# Shaping a Minibinder for Bcer98_2635

The target is Bcer98_2635, a UPF0298 protein from Bacillus cytotoxicus. Its site spans a sheet, the adjoining loops and a helical stretch, mixing aromatic and aliphatic side chains with charged ones.

Target sequence: MFGQRQSLIVYLHSLKHAKILRKYGNIHYISKRLKYAVVYCDMDQLEHMMHKLNKLPFVKRIEQSYRPFLKTEFENSRPDRAKEYDYS

Starting binder, 71 residues: MIITREELYQRMLELAKKYGAIDAAIPRDENGEIELVIEYEKGRVIYYFRQKPDNPNLAELLEEEEEELEQ

Co-folded model of the target and the binder:
């Protein structure tokens, strides 16, 4: 089982419309200083979500968080612990 | 404290390891304001930087905010 979520950093021209983003996903955090919202979405819906959000007139731009890089940083490539498939 | 863009990324990685981060980001706006945000299980740490007006590759640390969300 795997949880495949990504965080989208959705920059806004104004915070006035930030609540509308709830229709697209869960809002985890809103920065008033930089005027962005963090929206979680499933990885397999990522490109579709970014496309829809970029069409909104109050959305300035969208970036992805470093969440995928953190997973890679912690994971080691591990040898096959089960029987090797190149023999037996 | 004044750091480069590359050092900011490296510091994000160090902090992510320290906190056991579940997410991290370095958002920035057009005014040269920068955040280094670390999300972890029990809280969030935000470092606030401002880009140097004379050198966009440099940023100055202005403020640190730590929130622990569990008791």
């Amino acid at each position: 089982m795997f949880g495949q979520r990504q965080s989208l950093i959705v920059y806004l021209h104004s915070l006035k419309h930030a609540k509308i983003l709830r229709k697209y996903g869960n809002i985890h955090y809103i920065s008033k200083r930089l005027k962005y919202a963090v929206v979680y979405c499933d990885m397999d819906q990522l490109e579709h979500m970014m496309h829809k959000l970029n069409k909104l007139p109050f959305v300035k731009r969208i970036e992805q968080s470093y969440r995928p890089f953190l997973k890679t940083e912690f994971e080691n490539s591990r040898p096959d612990r089960a029987k090797e498939y190149d023999y037996s | 404290m004044i750091i480069t863009r590359e050092e900011l990324y490296q510091r994000m990685l160090e902090l992510a390891k320290k906190y056991g981060a579940i997410d991290a980001a370095i958002p920035r706006d057009e005014n040269g304001e920068i955040e280094l945000v670390i999300e972890y299980e029990k809280g969030r740490v935000i470092y606030y930087f401002r880009q140097k007006p004379d050198n966009p590759n440099l940023a100055e640390l202005l403020e640190e905010e730590e929130e622990e969300l569990e008791q």

Every structure here is computed, and every binding outcome is inferred from those structures, with nothing measured. Each step edits the working design, the best binder so far. Target residues are always marked as such, and all others belong to the binder.

## The first helix and the central strand and loop

Could arginine in place of Tyr9, arginine in place of Lys17 and glutamate in place of Arg28 give a tighter hold? Tyr9 rests on target Tyr66, Lys17 grazes target Phe74, and the backbone of Arg28 hydrogen-bonds to target Tyr11 and Arg61.

No, the predicted hold is slightly looser, and the starting design stays. Positions 9 and 28 keep their contacts, and Arg17 forms a salt bridge with target Glu73. Packing lost elsewhere against target Tyr29, Tyr36 and Tyr66 may outweigh that gain.

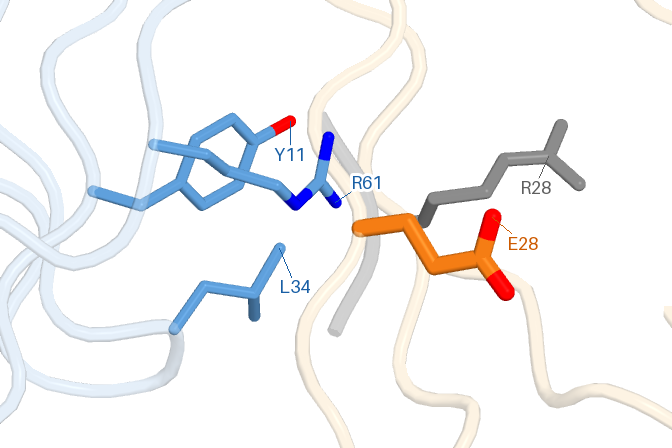
Glutamate (orange) in place of Arg28 (gray), with target Tyr11, Leu34 and Arg61 (blue). These views use one predicted model apiece and draw its polar contacts as dashes; the text goes by what most predictions agree on, which may be fewer bonds.

How does binding change with valine in place of Lys17, leucine in place of Asp23 and aspartate in place of Arg28? Asp23 hydrogen-bonds to target Ser7 and Ser65 and lies against target Arg67.

Predicted binding erodes sharply, and the edits are dropped. The binder cannot be placed reliably. Leucine cannot make aspartate's side-chain hydrogen bonds, which is a plausible cause, though the other edits may contribute.

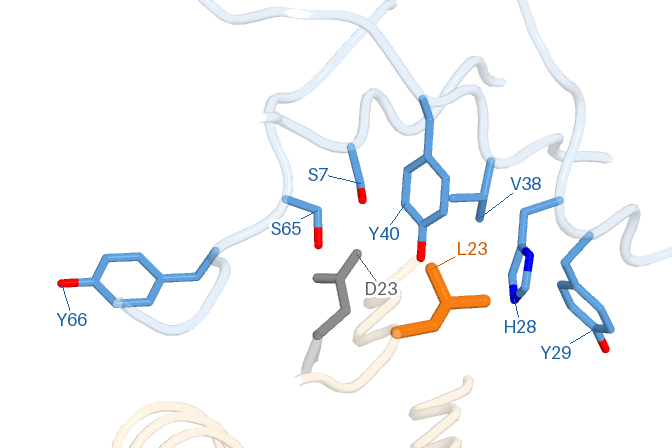
Leucine in place of Asp23, with target Ser7, Tyr40 and Ser65.

Could isoleucine in place of Arg5, lysine in place of Tyr9 and asparagine in place of Gly20 boost affinity? Of the old residues, only Tyr9 has a steady partner, target Tyr66.

No, predicted binding stays about level, so nothing is kept. Lys9 still meets target Tyr66, and Asn20 bonds to the backbone of target Ser88, but Ile26 and Pro27 lose some packing. The gains and losses may cancel.

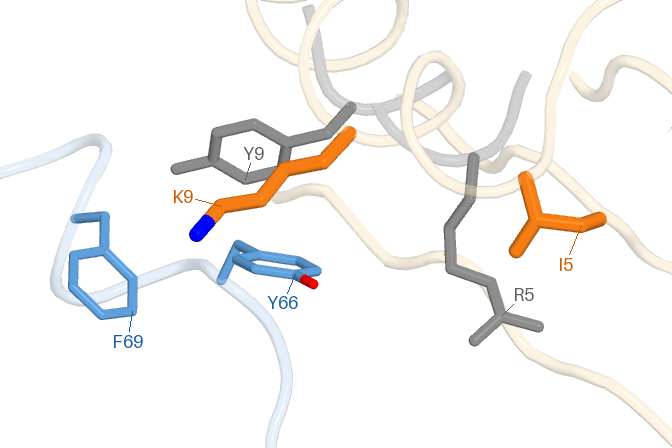
Lysine in place of Tyr9 and isoleucine in place of Arg5, with target Tyr66 and Phe69.

Does binding rise with phenylalanine in place of Leu13, arginine in place of Lys17 and glutamate in place of Arg28? Leu13, on the helix, only brushes target Glu73.

Yes, it rises slightly in the prediction, and this becomes the working design. Phe13 nestles against target Phe69, Leu70 and Glu73, while Arg17 has no steady partner and Glu28 keeps the backbone bonds. The latter two edits also appeared in the first step, so the ring filling a largely hydrophobic patch is the likeliest explanation, although it is not tested alone.

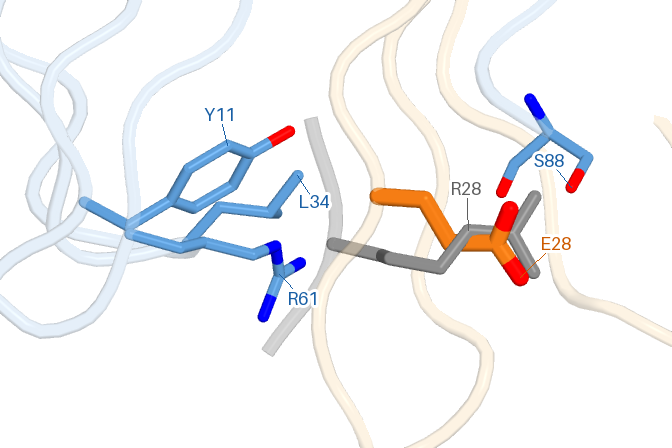
Glutamate in place of Arg28, with target Tyr11, Leu34, Arg61 and Ser88.

## Around the target's helical patch

Could tyrosine in place of Met12, tryptophan in place of Ala21 and glutamine in place of Glu63 tighten the hold? Met12 touches target Tyr66, the loop residue Ala21 skims target Leu70 and Phe74, and Glu63 forms a salt bridge with target Arg33.

No, the modelled hold is far looser, and the edits are discarded. Tyr12 meets target Tyr66 and Trp21 meets target Leu70, but the salt bridge is gone and Phe13 leaves target Phe69 and Glu73. Added bulk may displace the helix, compounding the loss of the charge pair.

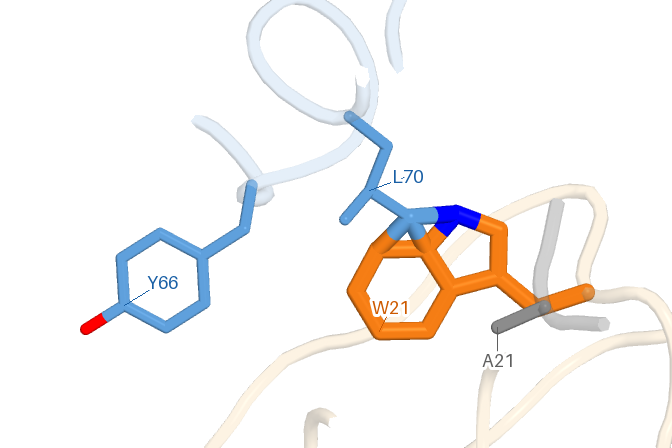
Tryptophan in place of Ala21, with target Tyr66 and Leu70.

What happens with tyrosine in place of Phe13, valine in place of Ala21 and asparagine in place of Arg44? The first two face the helical patch, while Arg44, on a strand, lies on target Tyr29 and bonds to the backbone of target His28.

Computed binding erodes greatly, so the working design stands. Tyr13 retains target Phe69 and Leu70, Val21 makes only glancing contacts, and Asn44 bonds to target His28 without reaching target Tyr29. A hydroxyl in a greasy patch and a shorter side chain over the sheet could both be costly.

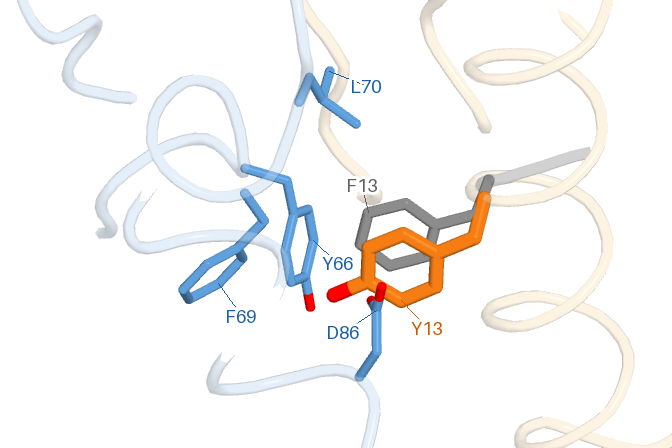
Tyrosine in place of Phe13, with the old binder overlaid on the new pose, beside target Tyr66, Phe69 and Leu70.

Could glutamine in place of Arg5, glutamate in place of Ile22 and glutamine in place of Ala25 strengthen binding? Arg5 has no steady partner, the backbone of Ile22 bonds to target Arg67, and Ala25 sits against target Ile9 and Ser65.

No, binding is expected to weaken, and none is kept. Gln5 stays unengaged, Glu22 loses the backbone bond, and Gln25 holds only target Ile9. This closely fitted strand may have little room for a long side chain at position 25.

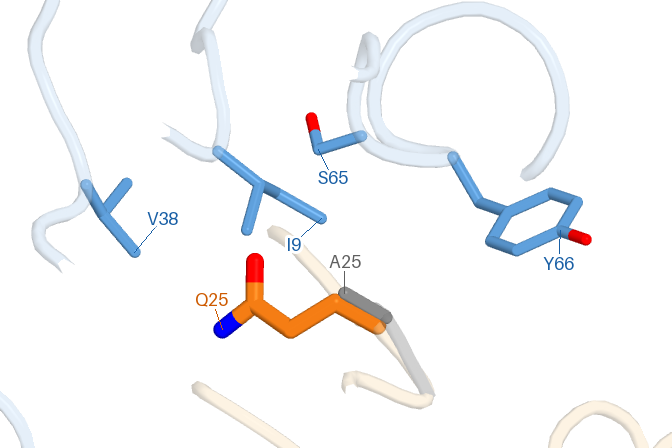
Glutamine in place of Ala25, with target Ile9, Val38, Ser65 and Tyr66.

## The contacts along the target's sheet and loops

Does binding rise with arginine in place of Tyr9, asparagine in place of Gly20 and aspartate in place of Glu30? Tyr9 leans on target Tyr66, Gly20 has no lasting contact, and Glu30 pairs with target Lys60.

No, it stays roughly flat in the model, and the working design is unchanged. Arg9 and Asp30 keep the same partners, and Asn20 merely grazes target Thr72. The replacements seem to do much the same jobs.

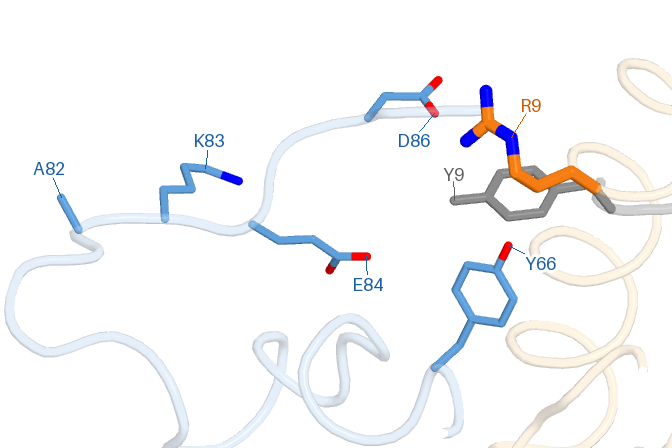
Arginine in place of Tyr9, with target Tyr66, Glu84 and Asp86.

Could valine in place of Ala21, isoleucine in place of Asp29 and glutamine in place of Tyr48 give a firmer grip? Ala21 skims the helical patch, Asp29 touches target Leu34, and Tyr48 lies along target Arg33.

No, the predicted grip is looser, and the edits are set aside. Val21 remains marginal, Ile29 adds target Tyr11, and Gln48 still meets target Arg33, but Glu63 loses its salt bridge to that arginine. A ring at position 48 may help position it.

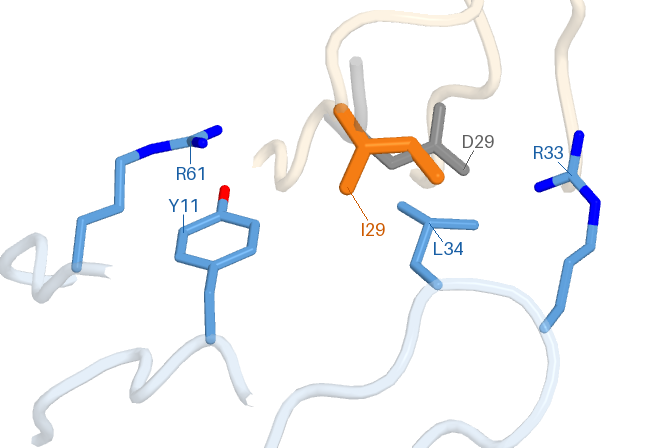
Isoleucine in place of Asp29, with target Tyr11, Arg33, Leu34 and Arg61.

How does binding respond to valine in place of Glu28, tyrosine in place of Glu33 and tryptophan in place of Tyr48? Glu28 bonds through its backbone to target Tyr11 and Arg61, Glu33 rests on target Leu34, and Tyr48 on target Arg33.

Modelled binding erodes, so these are dropped. Val28 keeps the backbone bonds and Trp48 adds target Leu34, which Tyr33 hardly reaches. The contacts explain little, though removing two acids near a positively charged surface may hurt.

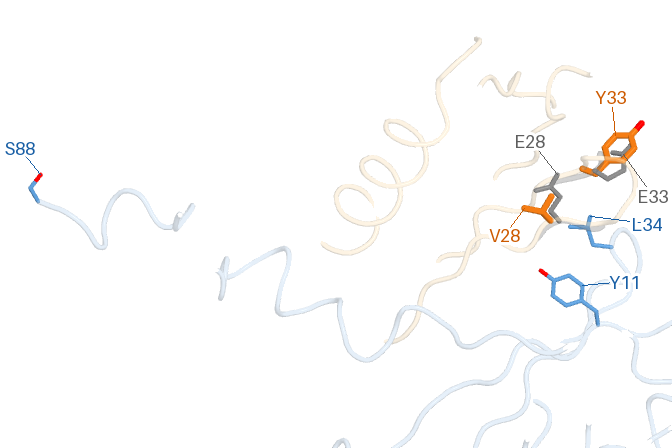
Valine in place of Glu28 and tyrosine in place of Glu33, with target Tyr11 and Leu34.

Could histidine in place of Phe13, leucine in place of Asp23 and threonine in place of Ala24 boost affinity? Phe13 covers the helical patch and Asp23 bonds to target Ser7 and Ser65. Ala24 pairs backbone to backbone with target Tyr66 and touches target Leu70.

No, predicted binding is greatly reduced, and nothing carries forward. No trustworthy arrangement of the complex emerges. Both variants with Leu23 have now ended this way, which suggests that the serine bonds matter, although a more polar ring and a branched residue at position 24 could also interfere.

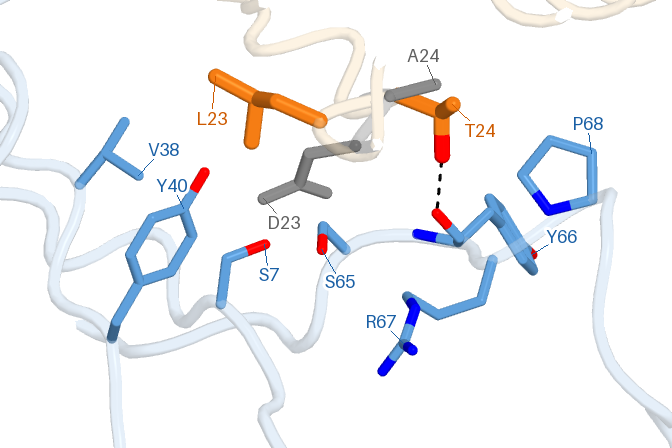
Leucine in place of Asp23 and threonine in place of Ala24, with target Ser7, Ser65, Tyr66 and Arg67.

## The interface rim and the binder's tail

Does binding rise with arginine in place of Tyr9, aspartate in place of Glu30 and phenylalanine in place of Leu69? Tyr9 meets target Tyr66, Glu30 pairs with target Lys60, and Leu69 has no steady contact.

Yes, computed binding rises slightly, and all three join the working design. Arg9 keeps target Tyr66, Asp30 bridges to both target Lys60 and Arg61, and Phe13 trades target Glu73 for target Tyr66. The binder's Phe69 finds no partner. Since Arg9 and Asp30 brought no gain alongside Asn20, the cause is uncertain.

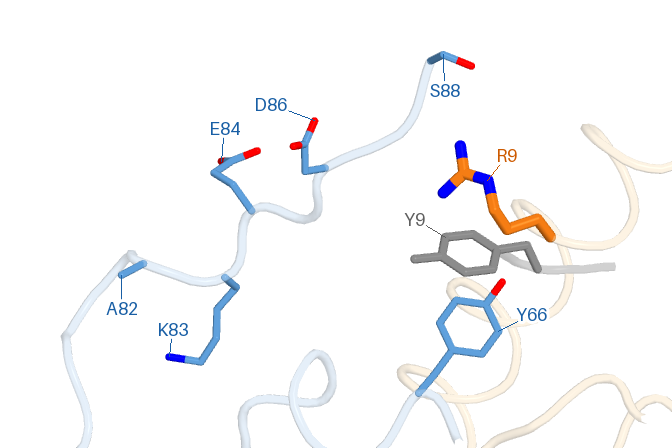
Arginine in place of Tyr9, with target Tyr66, Glu84, Asp86 and Ser88.

Could valine in place of Glu64, leucine in place of Glu68 and proline in place of Glu70 tighten the hold? These glutamates lie in the binder's C-terminal strand and tail, and none steadily touches the target.

Yes, the predicted hold is tighter, and all three are carried forward. The new residues make no steady target contact either, and the only gain is Arg44 recovering its bond to the backbone of target His28. That hardly explains the result. Less charge repulsion and a strand-favoring valine might steady the binder's own fold.

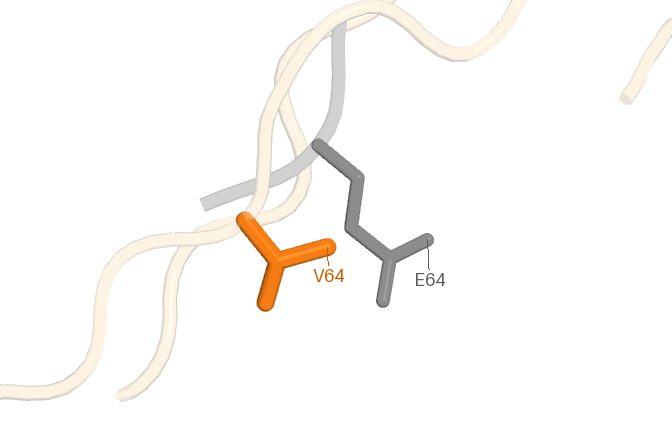
Valine in place of Glu64, with no target residue near enough to draw.

## The aromatic patches on sheet and helix

What do tyrosine in place of Pro27, valine in place of Asp29 and serine in place of Glu35 do to binding? Pro27 tucks among target Ile9, Tyr11 and Tyr36. Both acids touch target Leu34, and Glu35 hydrogen-bonds to target Ser31 and Tyr36.

They severely erode predicted binding and are discarded. The binder has no dependable placement. Tyrosine may be too large for proline's niche, and serine too short to make glutamate's bonds.

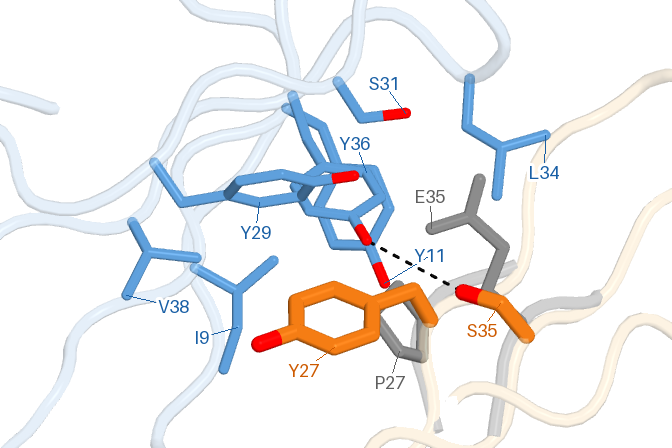
Tyrosine in place of Pro27 and serine in place of Glu35, with target Ile9, Tyr11, Ser31 and Tyr36.

Could aspartate in place of Phe13, leucine in place of Gly20 and phenylalanine in place of Tyr48 improve affinity? Phe13 now lies against target Tyr66, Phe69 and Leu70, Gly20 is unengaged, and Tyr48 meets target Arg33.

No, binding is predicted to weaken, and the working design stays. Of that patch, Asp13 keeps only target Leu70. Leu20 finds no partner and Phe48 retains target Arg33, so suspicion falls on the small, charged residue facing a hydrophobic surface.

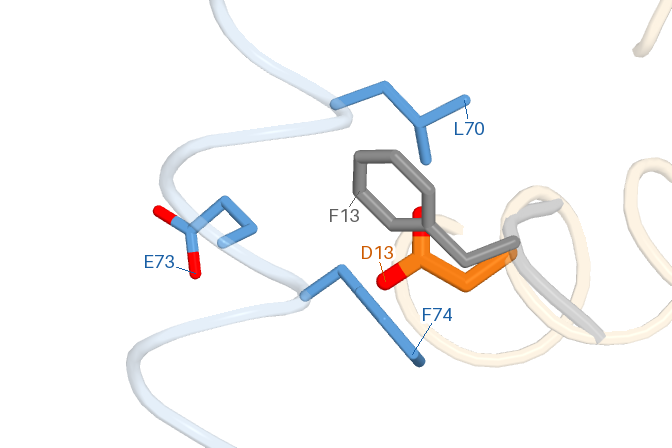
Aspartate in place of Phe13, with the old binder overlaid on the new pose, beside target Leu70, Glu73 and Phe74.

Does binding rise with lysine in place of Arg17, asparagine in place of Gly20 and phenylalanine in place of Tyr48? Arg17 by now forms a salt bridge with target Glu73, and the other two sit as before.

No, predicted binding stays about flat, and the edits are not adopted. Lys17 pairs with target Glu75 instead, Asn20 brushes target Lys71 and Arg78, and Phe48 stays on target Arg33. Preserving the charge and the ring appears sufficient here.

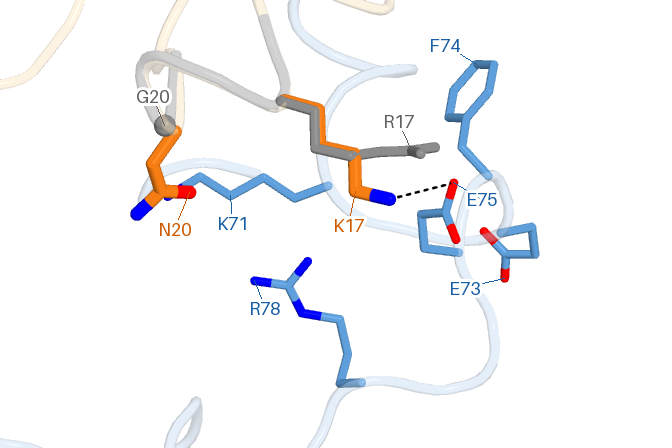
Lysine in place of Arg17 and asparagine in place of Gly20, with target Lys71, Glu73, Glu75 and Arg78.

## The whole interface

The best design carries Arg9, Phe13, Arg17, Glu28, Asp30, Val64, Leu68, Phe69 and Pro70. It is predicted to bind far better than the start, with a confidently modelled interface.

Its sequence: MIITREELRQRMFELARKYGAIDAAIPEDDNGEIELVIEYEKGRVIYYFRQKPDNPNLAELLEVEEELFPQ

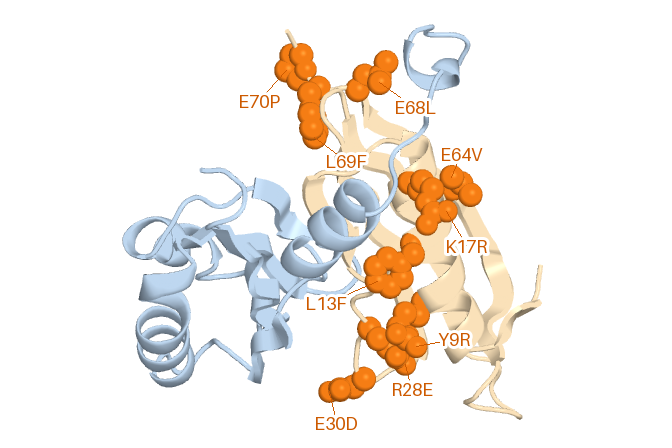
The whole final complex, with the target pale blue, the binder pale orange and the side chains that differ from the start as orange spheres.

What does this target want from a binder? Because edits come in groups, each preference is an inference. On the binder's helix, the predictions favor phenylalanine at position 13 against target Tyr66, Phe69 and Leu70, while position 9 tolerates a long basic side chain and position 17 either lysine or arginine. Along the central strand and loop, they favor Asp23 for target Ser7 and Ser65, small residues at 24 and 25, and compact Pro27, with Glu35 on the next strand reaching target Ser31 and Tyr36.

Around the target's basic residues, the predictions favor an acid at position 30 for target Lys60 and Arg61, and Glu63 plus tyrosine or phenylalanine at 48 for target Arg33. A less acidic tail also fares well, without steady contact. They disfavor polar replacements for Phe13, leucine at 23, extra bulk at 21, 25 or 27, and stripping acids from the binding face.